The target is the fluoride-specific ion channel FluC from Arsenicicoccus.

Target sequence: MRLVDTLCLAVGAGLGSMVRYAVALRAPSREDLPRGAVATTAVNVTASLLIGMMLHWFVTGGLAQPLYALVGMGFAGSLGSWSPLAVGCAELVHRREWTLLATYLGGNVLGGVLAATLGWAVAGAA

Starting minibinder sequence: HDDDDRRLRRQLRKRYEFYRKNPPKFDGTQFEINIYFLKMSINIRKLAKKAKDNGDDDLAKKAKIKIISLLILLHIAKLIHILIIIPLLRKAAN

Predicted complex (target, then binder):
Amino acid sequence: MRLVDTLCLAVGAGLGSMVRYAVALRAPSREDLPRGAVATTAVNVTASLLIGMMLHWFVTGGLAQPLYALVGMGFAGSLGSWSPLAVGCAELVHRREWTLLATYLGGNVLGGVLAATLGWAVAGAA
Amino acid sequence: HDDDDRRLRRQLRKRYEFYRKNPPKFDGTQFEINIYFLKMSINIRKLAKKAKDNGDDDLAKKAKIKIISLLILLHIAKLIHILIIIPLLRKAAN
Repeated sequence: MRLVDTLCLAVGAGLGSMVRYAVALRAPSREDLPRGAVATTAVNVTASLLIGMMLHWFVTGGLAQPLYALVGMGFAGSLGSWSPLAVGCAELVHRREWTLLATYLGGNVLGGVLAATLGWAVAGAA
Repeated sequence: HDDDDRRLRRQLRKRYEFYRKNPPKFDGTQFEINIYFLKMSINIRKLAKKAKDNGDDDLAKKAKIKIISLLILLHIAKLIHILIIIPLLRKAAN
């Protein structure tokens, strides 16, 4: 892995984290869910879609390695951070809201896998 | 034992409340995970190119399995982290 790839990954990670933070500040809140849960779910699904697309284009030779590092694993990888998801799940455990925990955790994990699969498929059709 | 356990719970609660009030702008652990997945992606691309160049169907199948594995692992890492952290945060909340 080259220095350029690492630097591009770091730049993309910074940008992705900034976008995630900005979305968390503006996203609507639901009183029955942890703070930022809507924002976390939205960015996780979006990031997974982008990663699926970027991986397809990278593997098939349509995307340069530094650009994949920047946009794919850097930006999209940091956009879908697992730390806010973990904090939200812990809050639901503390509240003993097991149905919401299963929905929130399951929705994010399953939604992410489905979005990544869809992103891969969309990139293949383009 | 009780004193150490109480200190640990207080520290974890402070971290929990801090993250809840101040969503992190940058996640260093996520960055390290992303480096791993970037390296995995690079290896998959090399494998896929080699399979195409040699017409090796078995190698192409191996590359496809690794692609599927990467997409699943991106989300399993989240689950593993949550499973490790939740018991610690429960202790801190009590």

All structures and outcomes here are computed predictions, and none has been confirmed by experiment.

## Mutant 1: R20D, I33L, K78L

What do R20D, I33L and K78L do to the starting binder?

Result: The mutant ranks worse, so the start remains the incumbent. In the start, binder Ile33 and Lys78 lie against target Trp82, and Lys78 hydrogen-bonds to target Asn44, which a leucine side chain cannot do. That loss may matter, but the mutant cannot be placed reliably on the target, so its contacts are unknown.

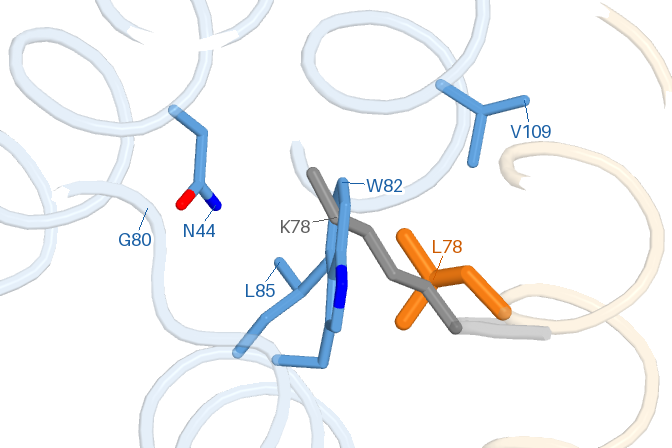
K78L near target Asn44, Trp82 and Leu85, with the old side chain gray, the new one orange and target residues blue. Each close-up shows one of several predicted models, with close polar atoms joined by dashes; the text goes by what most predictions agree on, which may be fewer bonds.

## Mutant 2: K25R, I82Y, L89Y

How does the binder fare with K25R and two new tyrosines, I82Y and L89Y?

Result: It ranks about the same, and the incumbent stays. Binder Arg25 keeps the backbone hydrogen bond to target Ser17. Binder Tyr82 only grazes target Ala86, where isoleucine also reaches Leu85, Cys89 and Leu105, and binder Tyr89 loses target Ala90. New hydrogen bonds from binder Gln30 and Asn34 to the target backbone may compensate.

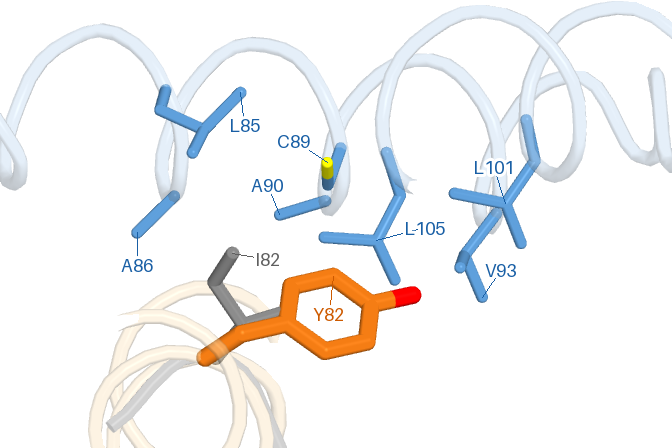
I82Y beside target Leu85, Ala86, Cys89 and Leu105.

## Mutant 3: I35V, L71Y

What follows from pairing I35V with L71Y?

Result: The pair underperforms in silico and is dropped. Binder Val35 still meets target Leu9. Binder Tyr71 keeps target Leu55, adds Ala116 and Trp120, and hydrogen-bonds to the Ala116 backbone. Binder Phe37 loses target Met73, but the contacts do not clearly explain the decline.

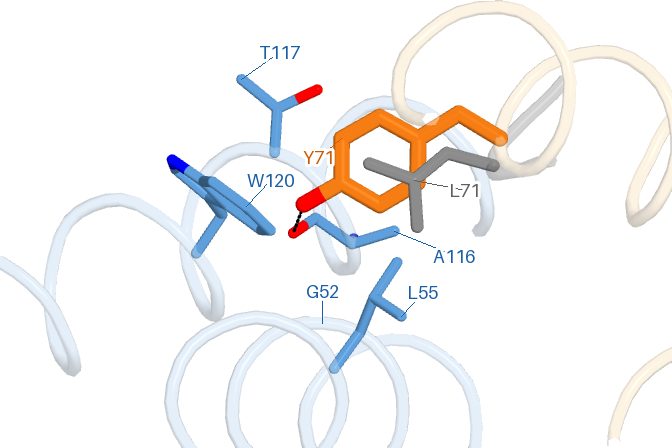
L71Y among target Leu55, Ala116 and Trp120.

## Mutant 4: Y16N, L71F

Do Y16N and L71F change the ranking?

Result: The rank is essentially unchanged, and neither is kept. Binder Phe71 spreads from target Leu55 onto Gly52, Ala116, Thr117 and Trp120, while the shorter binder Asn16 gives up target Glu91. Gain and loss may cancel, or both may matter little.

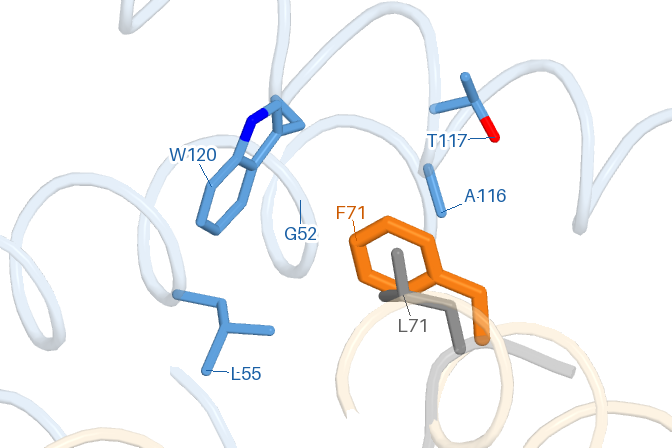
L71F with target Gly52, Leu55, Ala116, Thr117 and Trp120.

## Mutant 5: H75Y, L89I

What happens with H75Y and L89I, both on the binder's second helix?

Result: The pair is predicted to be harmless, without displacing the incumbent. Like histidine, binder Tyr75 offers a polar ring, preserving hydrogen bonds to target Ser48 and the Gly112 backbone while adding contact with Trp82 and Ala116. Binder Ile89 picks up target Val87. Possibly offsetting this, binder Gln30 loses target Trp82.

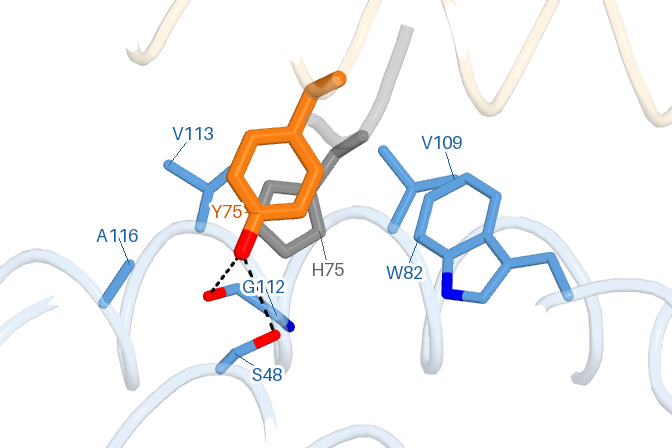
H75Y near target Ser48, Trp82, Gly112 and Ala116.

## Mutant 6: K25S, L71Q

How do two polar replacements, K25S and L71Q, perform?

Result: The mutant ranks level with the incumbent, which stays. Binder Ser25 bonds to target Ser17 and now Arg20 through backbone hydrogen bonds, which need no long side chain. Binder Gln71 only brushes target Leu55 and its neighbours, suggesting that leucine's closer fit is dispensable here.

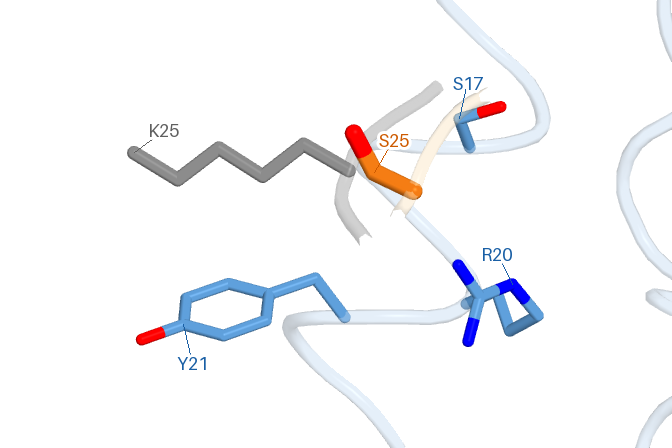
K25S beside target Ser17, Arg20 and Tyr21.

## Mutant 7: K25L, L70G

What is the effect of K25L with L70G?

Result: The ranking hardly moves, and the incumbent holds. Binder Leu25 loses target Ser17 and Tyr21, and binder Gly70, lacking a side chain, loses target Leu55. These contacts appear expendable, although new ones from binder His75 and Ile82 to target Trp82 may mask a cost.

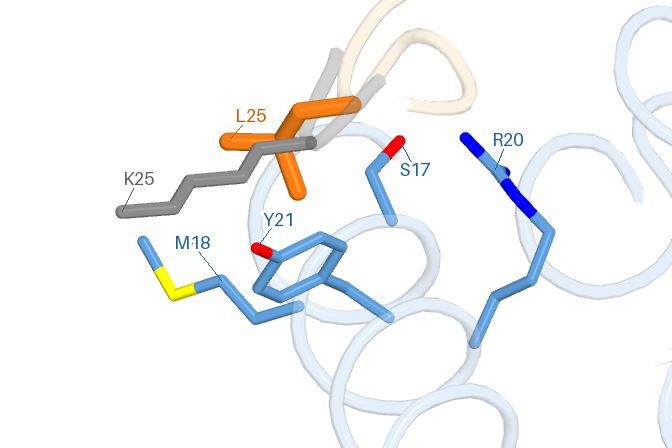
K25L near target Ser17, Met18, Arg20 and Tyr21.

## Mutant 8: I82A, R90L

Where do I82A and R90L leave the design?

Result: It ranks far higher and becomes the incumbent. Binder Leu90 touches target Ala90 as well as Val93, a nonpolar patch that plausibly suits leucine better than charged arginine. The small binder Ala82 retains only target Ala86, against which binder Ile85, Ile86 and Leu89 now also settle. The helix may seat better, but neither mutation can be credited alone.

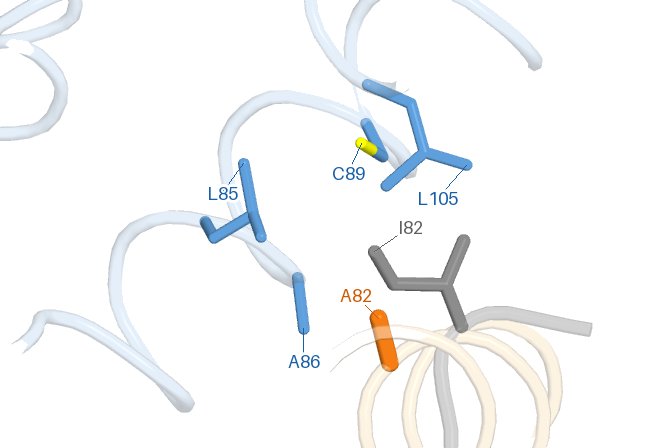
I82A with target Leu85, Ala86, Cys89 and Leu105.

## Mutant 9: S41M, I42L

How does the new incumbent respond to S41M and I42L on its first helix?

Result: The modelled interface deteriorates sharply, and both are discarded. Binder Ser41 fits against target Phe58 and Tyr68, hydrogen-bonding to the latter. Methionine reaches target Leu55 but forfeits that bond and Phe58. Since binder Leu42 keeps isoleucine's partners, position 41 is the likelier cause.

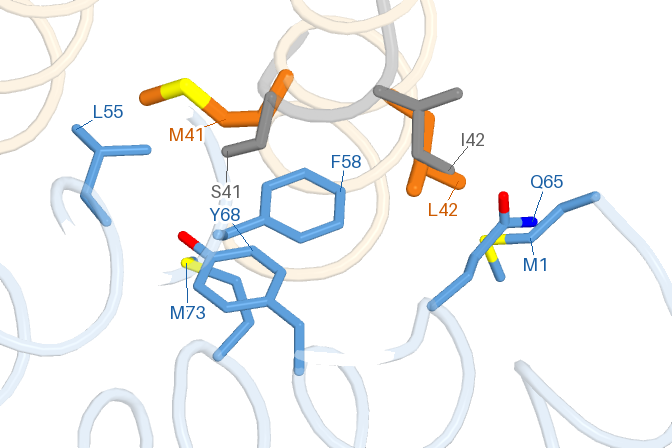
S41M and I42L among target Leu55, Phe58, Gln65 and Tyr68.

## Mutant 10: Y16S, K78T

What comes of shortening two side chains with Y16S and K78T?

Result: The mutant ranks far lower, leaving the incumbent in place. Binder Ser16 loses tyrosine's contacts with target Pro84 and Val87. Binder Thr78 still touches target Trp82 but no longer hydrogen-bonds to Asn44. Lost reach at either position could be responsible.

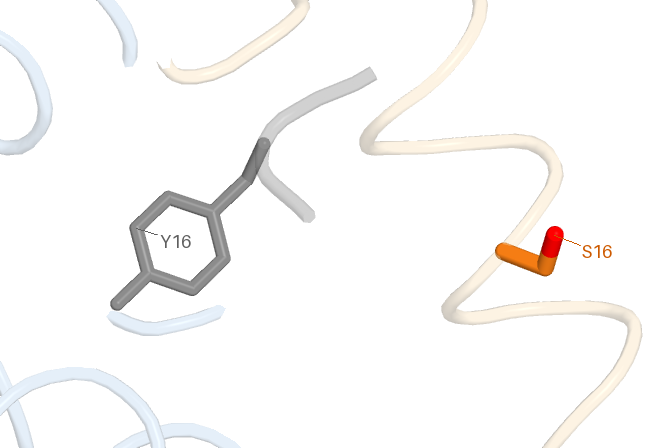
Y16S, with the old binder laid onto the new pose and no target residue close enough to draw.

## Mutant 11: A48G, K78R, H81R

How do A48G, K78R and H81R act together?

Result: They are predicted to be harmful and are not kept. Binder Arg78 preserves the charge but exchanges target Asn44 and Trp82 for Gly80 and a hydrogen bond to the Gly77 backbone. Binder Arg81 stays on target Trp82. Binder Gly48 loses a faint contact with target Val59 and may also loosen its own helix.

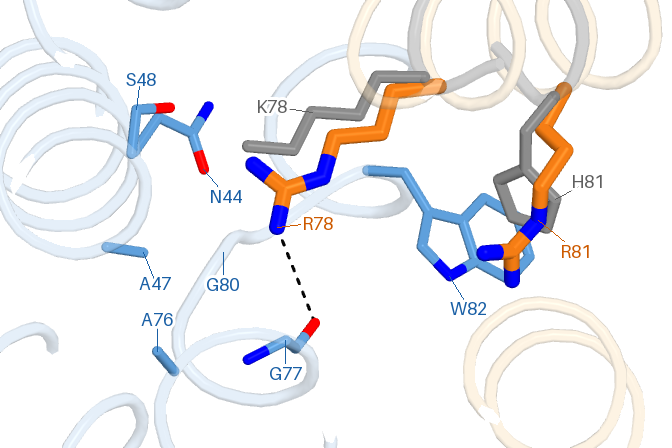
K78R and H81R near target Asn44, Gly77, Gly80 and Trp82.

## Mutant 12: L38N, S41L

What if L38N and S41L swap the polar and nonpolar character of two nearby positions?

Result: The mutant underperforms heavily in silico and is set aside. In the incumbent, binder Leu38 nestles among target Met1, Tyr68, Ala69 and Met73, a largely hydrophobic site that probably disfavors asparagine. Leucine at binder position 41 lacks serine's hydroxyl for target Tyr68. The mutant yields no dependable complex in which to check either explanation.

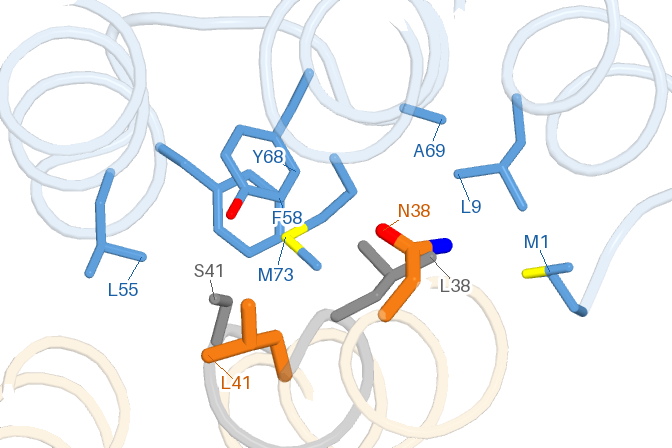
L38N and S41L with target Met1, Phe58, Tyr68 and Met73.

## Mutant 13: Q30F, L38K, L71I

How does a mutant carrying Q30F, L38K and L71I compare?

Result: It ranks far worse, and the incumbent stands. Its position on the target is uncertain, so only the old contacts offer clues. Binder Gln30 hydrogen-bonds to the backbone of target Gly77 and Gly80, which a phenyl ring cannot do. Binder Lys38 would bring charge to a hydrophobic site, and Ile71 would present a different shape to target Leu55 and Ala116.

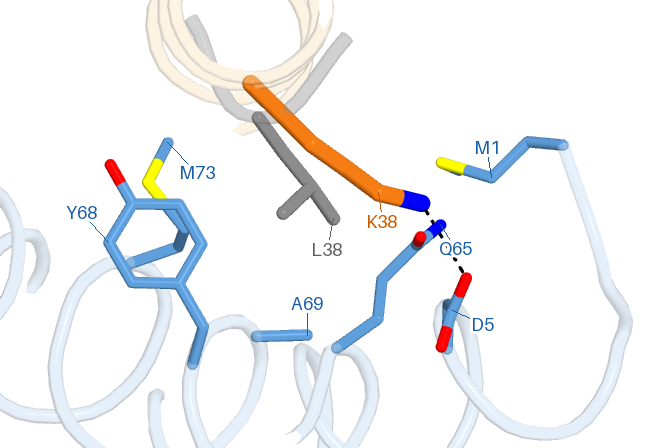
L38K among target Met1, Tyr68, Ala69 and Met73.

## Mutant 14: I67A, L74Y

What happens when I67A shrinks one side chain and L74Y enlarges another?

Result: The modelled interface improves, making this the incumbent. Both positions keep their partners: binder Ala67 meets target Trp120, and binder Tyr74 meets target Ile51 and Met73. Elsewhere, binder Lys64 gains target Trp120 and binder Ile44 gains target Val59. A subtle reseating is possible, but the mutated residues' own contacts do not explain the gain.

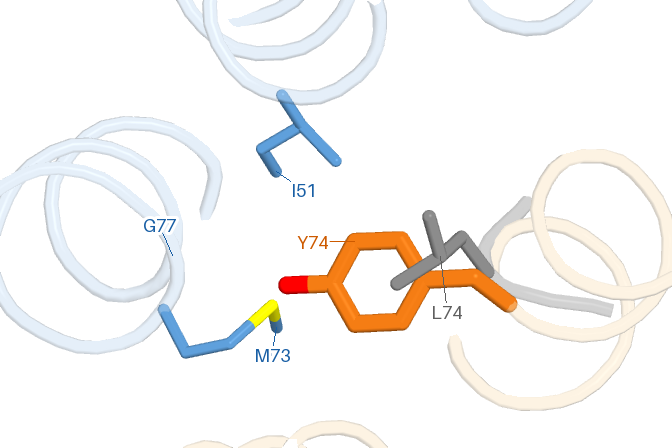
L74Y beside target Ile51, Met73 and Gly77.

## Mutant 15: R15T, P23Q, A82I

What do R15T and P23Q do alongside A82I, which restores the starting residue?

Result: This mutant outperforms the incumbent by a wide margin in silico and replaces it. Binder Thr15 hydrogen-bonds to target His94, where arginine has no lasting partner, and binder Leu8 and Leu12 now reach target Arg95 and His94, respectively. Binder Gln23 only skims target Arg20. Binder Ile82 rests against target Trp82, Leu85 and Ala86, filling space that alanine leaves. The contributions cannot be separated, but a high rank evidently does not require alanine here.

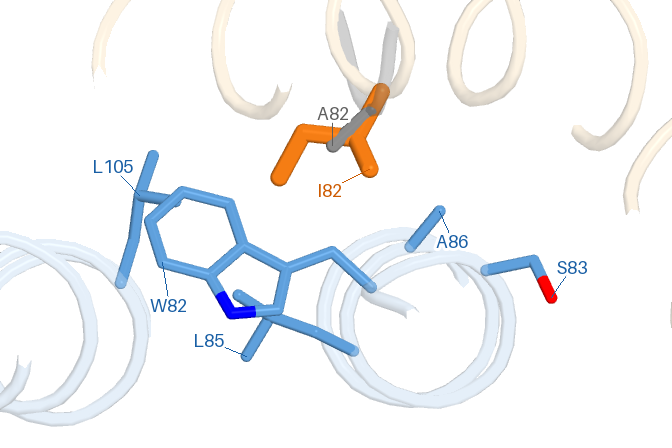
A82I with target Trp82, Leu85 and Ala86.

## Mutant 16: K39R, R45E

Does K39R combined with the charge reversal R45E make a difference?

Result: The rank stays about the same, so neither is adopted. Binder Glu45 loses arginine's hydrogen bond to the target Leu63 backbone but still lies against Phe58 and Val59, suggesting that charge matters little here. Binder Arg39 has only a glancing contact with target Met1, which binder Ile42 now touches.

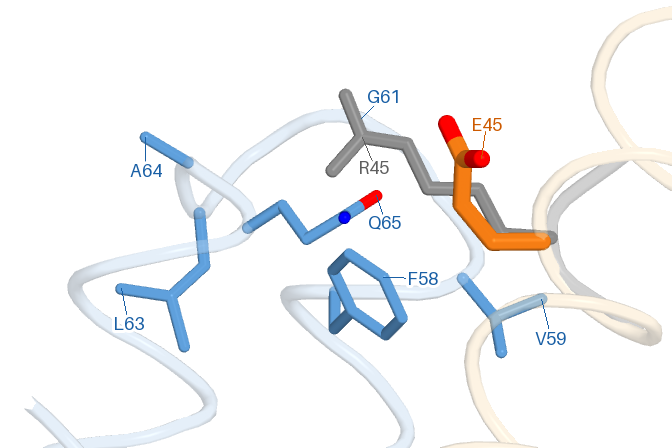
R45E near target Phe58, Val59 and Leu63.

## The best design and what the target favors

Mutant 15 is the best overall and ranks far higher than the start. It carries R15T, P23Q, I67A, L74Y and R90L, with position 82 back to isoleucine.

Final sequence: HDDDDRRLRRQLRKTYEFYRKNQPKFDGTQFEINIYFLKMSINIRKLAKKAKDNGDDDLAKKAKIKAISLLILYHIAKLIHILIIIPLLLKAAN

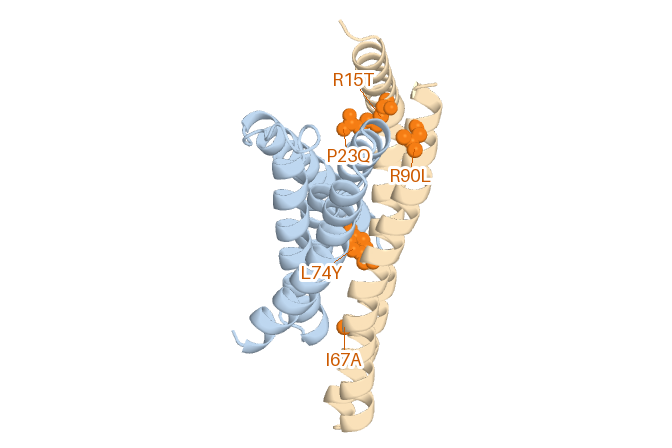
The whole final complex, with the target pale blue, the binder pale orange and side chains that differ from the start as orange spheres.

The predictions favor two helices with broad hydrophobic contact and a few well-placed polar groups. Every mutant combines mutations, so preferences at single positions remain inferences.

On the binder's first helix, they favor hydrophobic Leu38 against target Tyr68, Ala69 and Met73, and small Ser41 hydrogen-bonded to target Tyr68. Binder Thr15, with Leu8 and Leu12, extends the modelled interface to target His94.

On the second helix, they favor binder Lys78 beside target Trp82, and nonpolar binder Leu90 on target Ala90 and Val93. Binder Tyr74 against target Ile51 and Met73 is favored together with a small residue at binder position 67. At binder position 75, either histidine or tyrosine can hydrogen-bond to target Ser48 and Gly112.

Binder positions 25, 45, 70, 82 and 89 appear tolerant, and extra contacts from an aromatic ring at 71 bring no predicted gain in the combinations tried. The predictions argue against polar or charged residues at 38, bulky ones at 41, and replacing Lys78, even with arginine.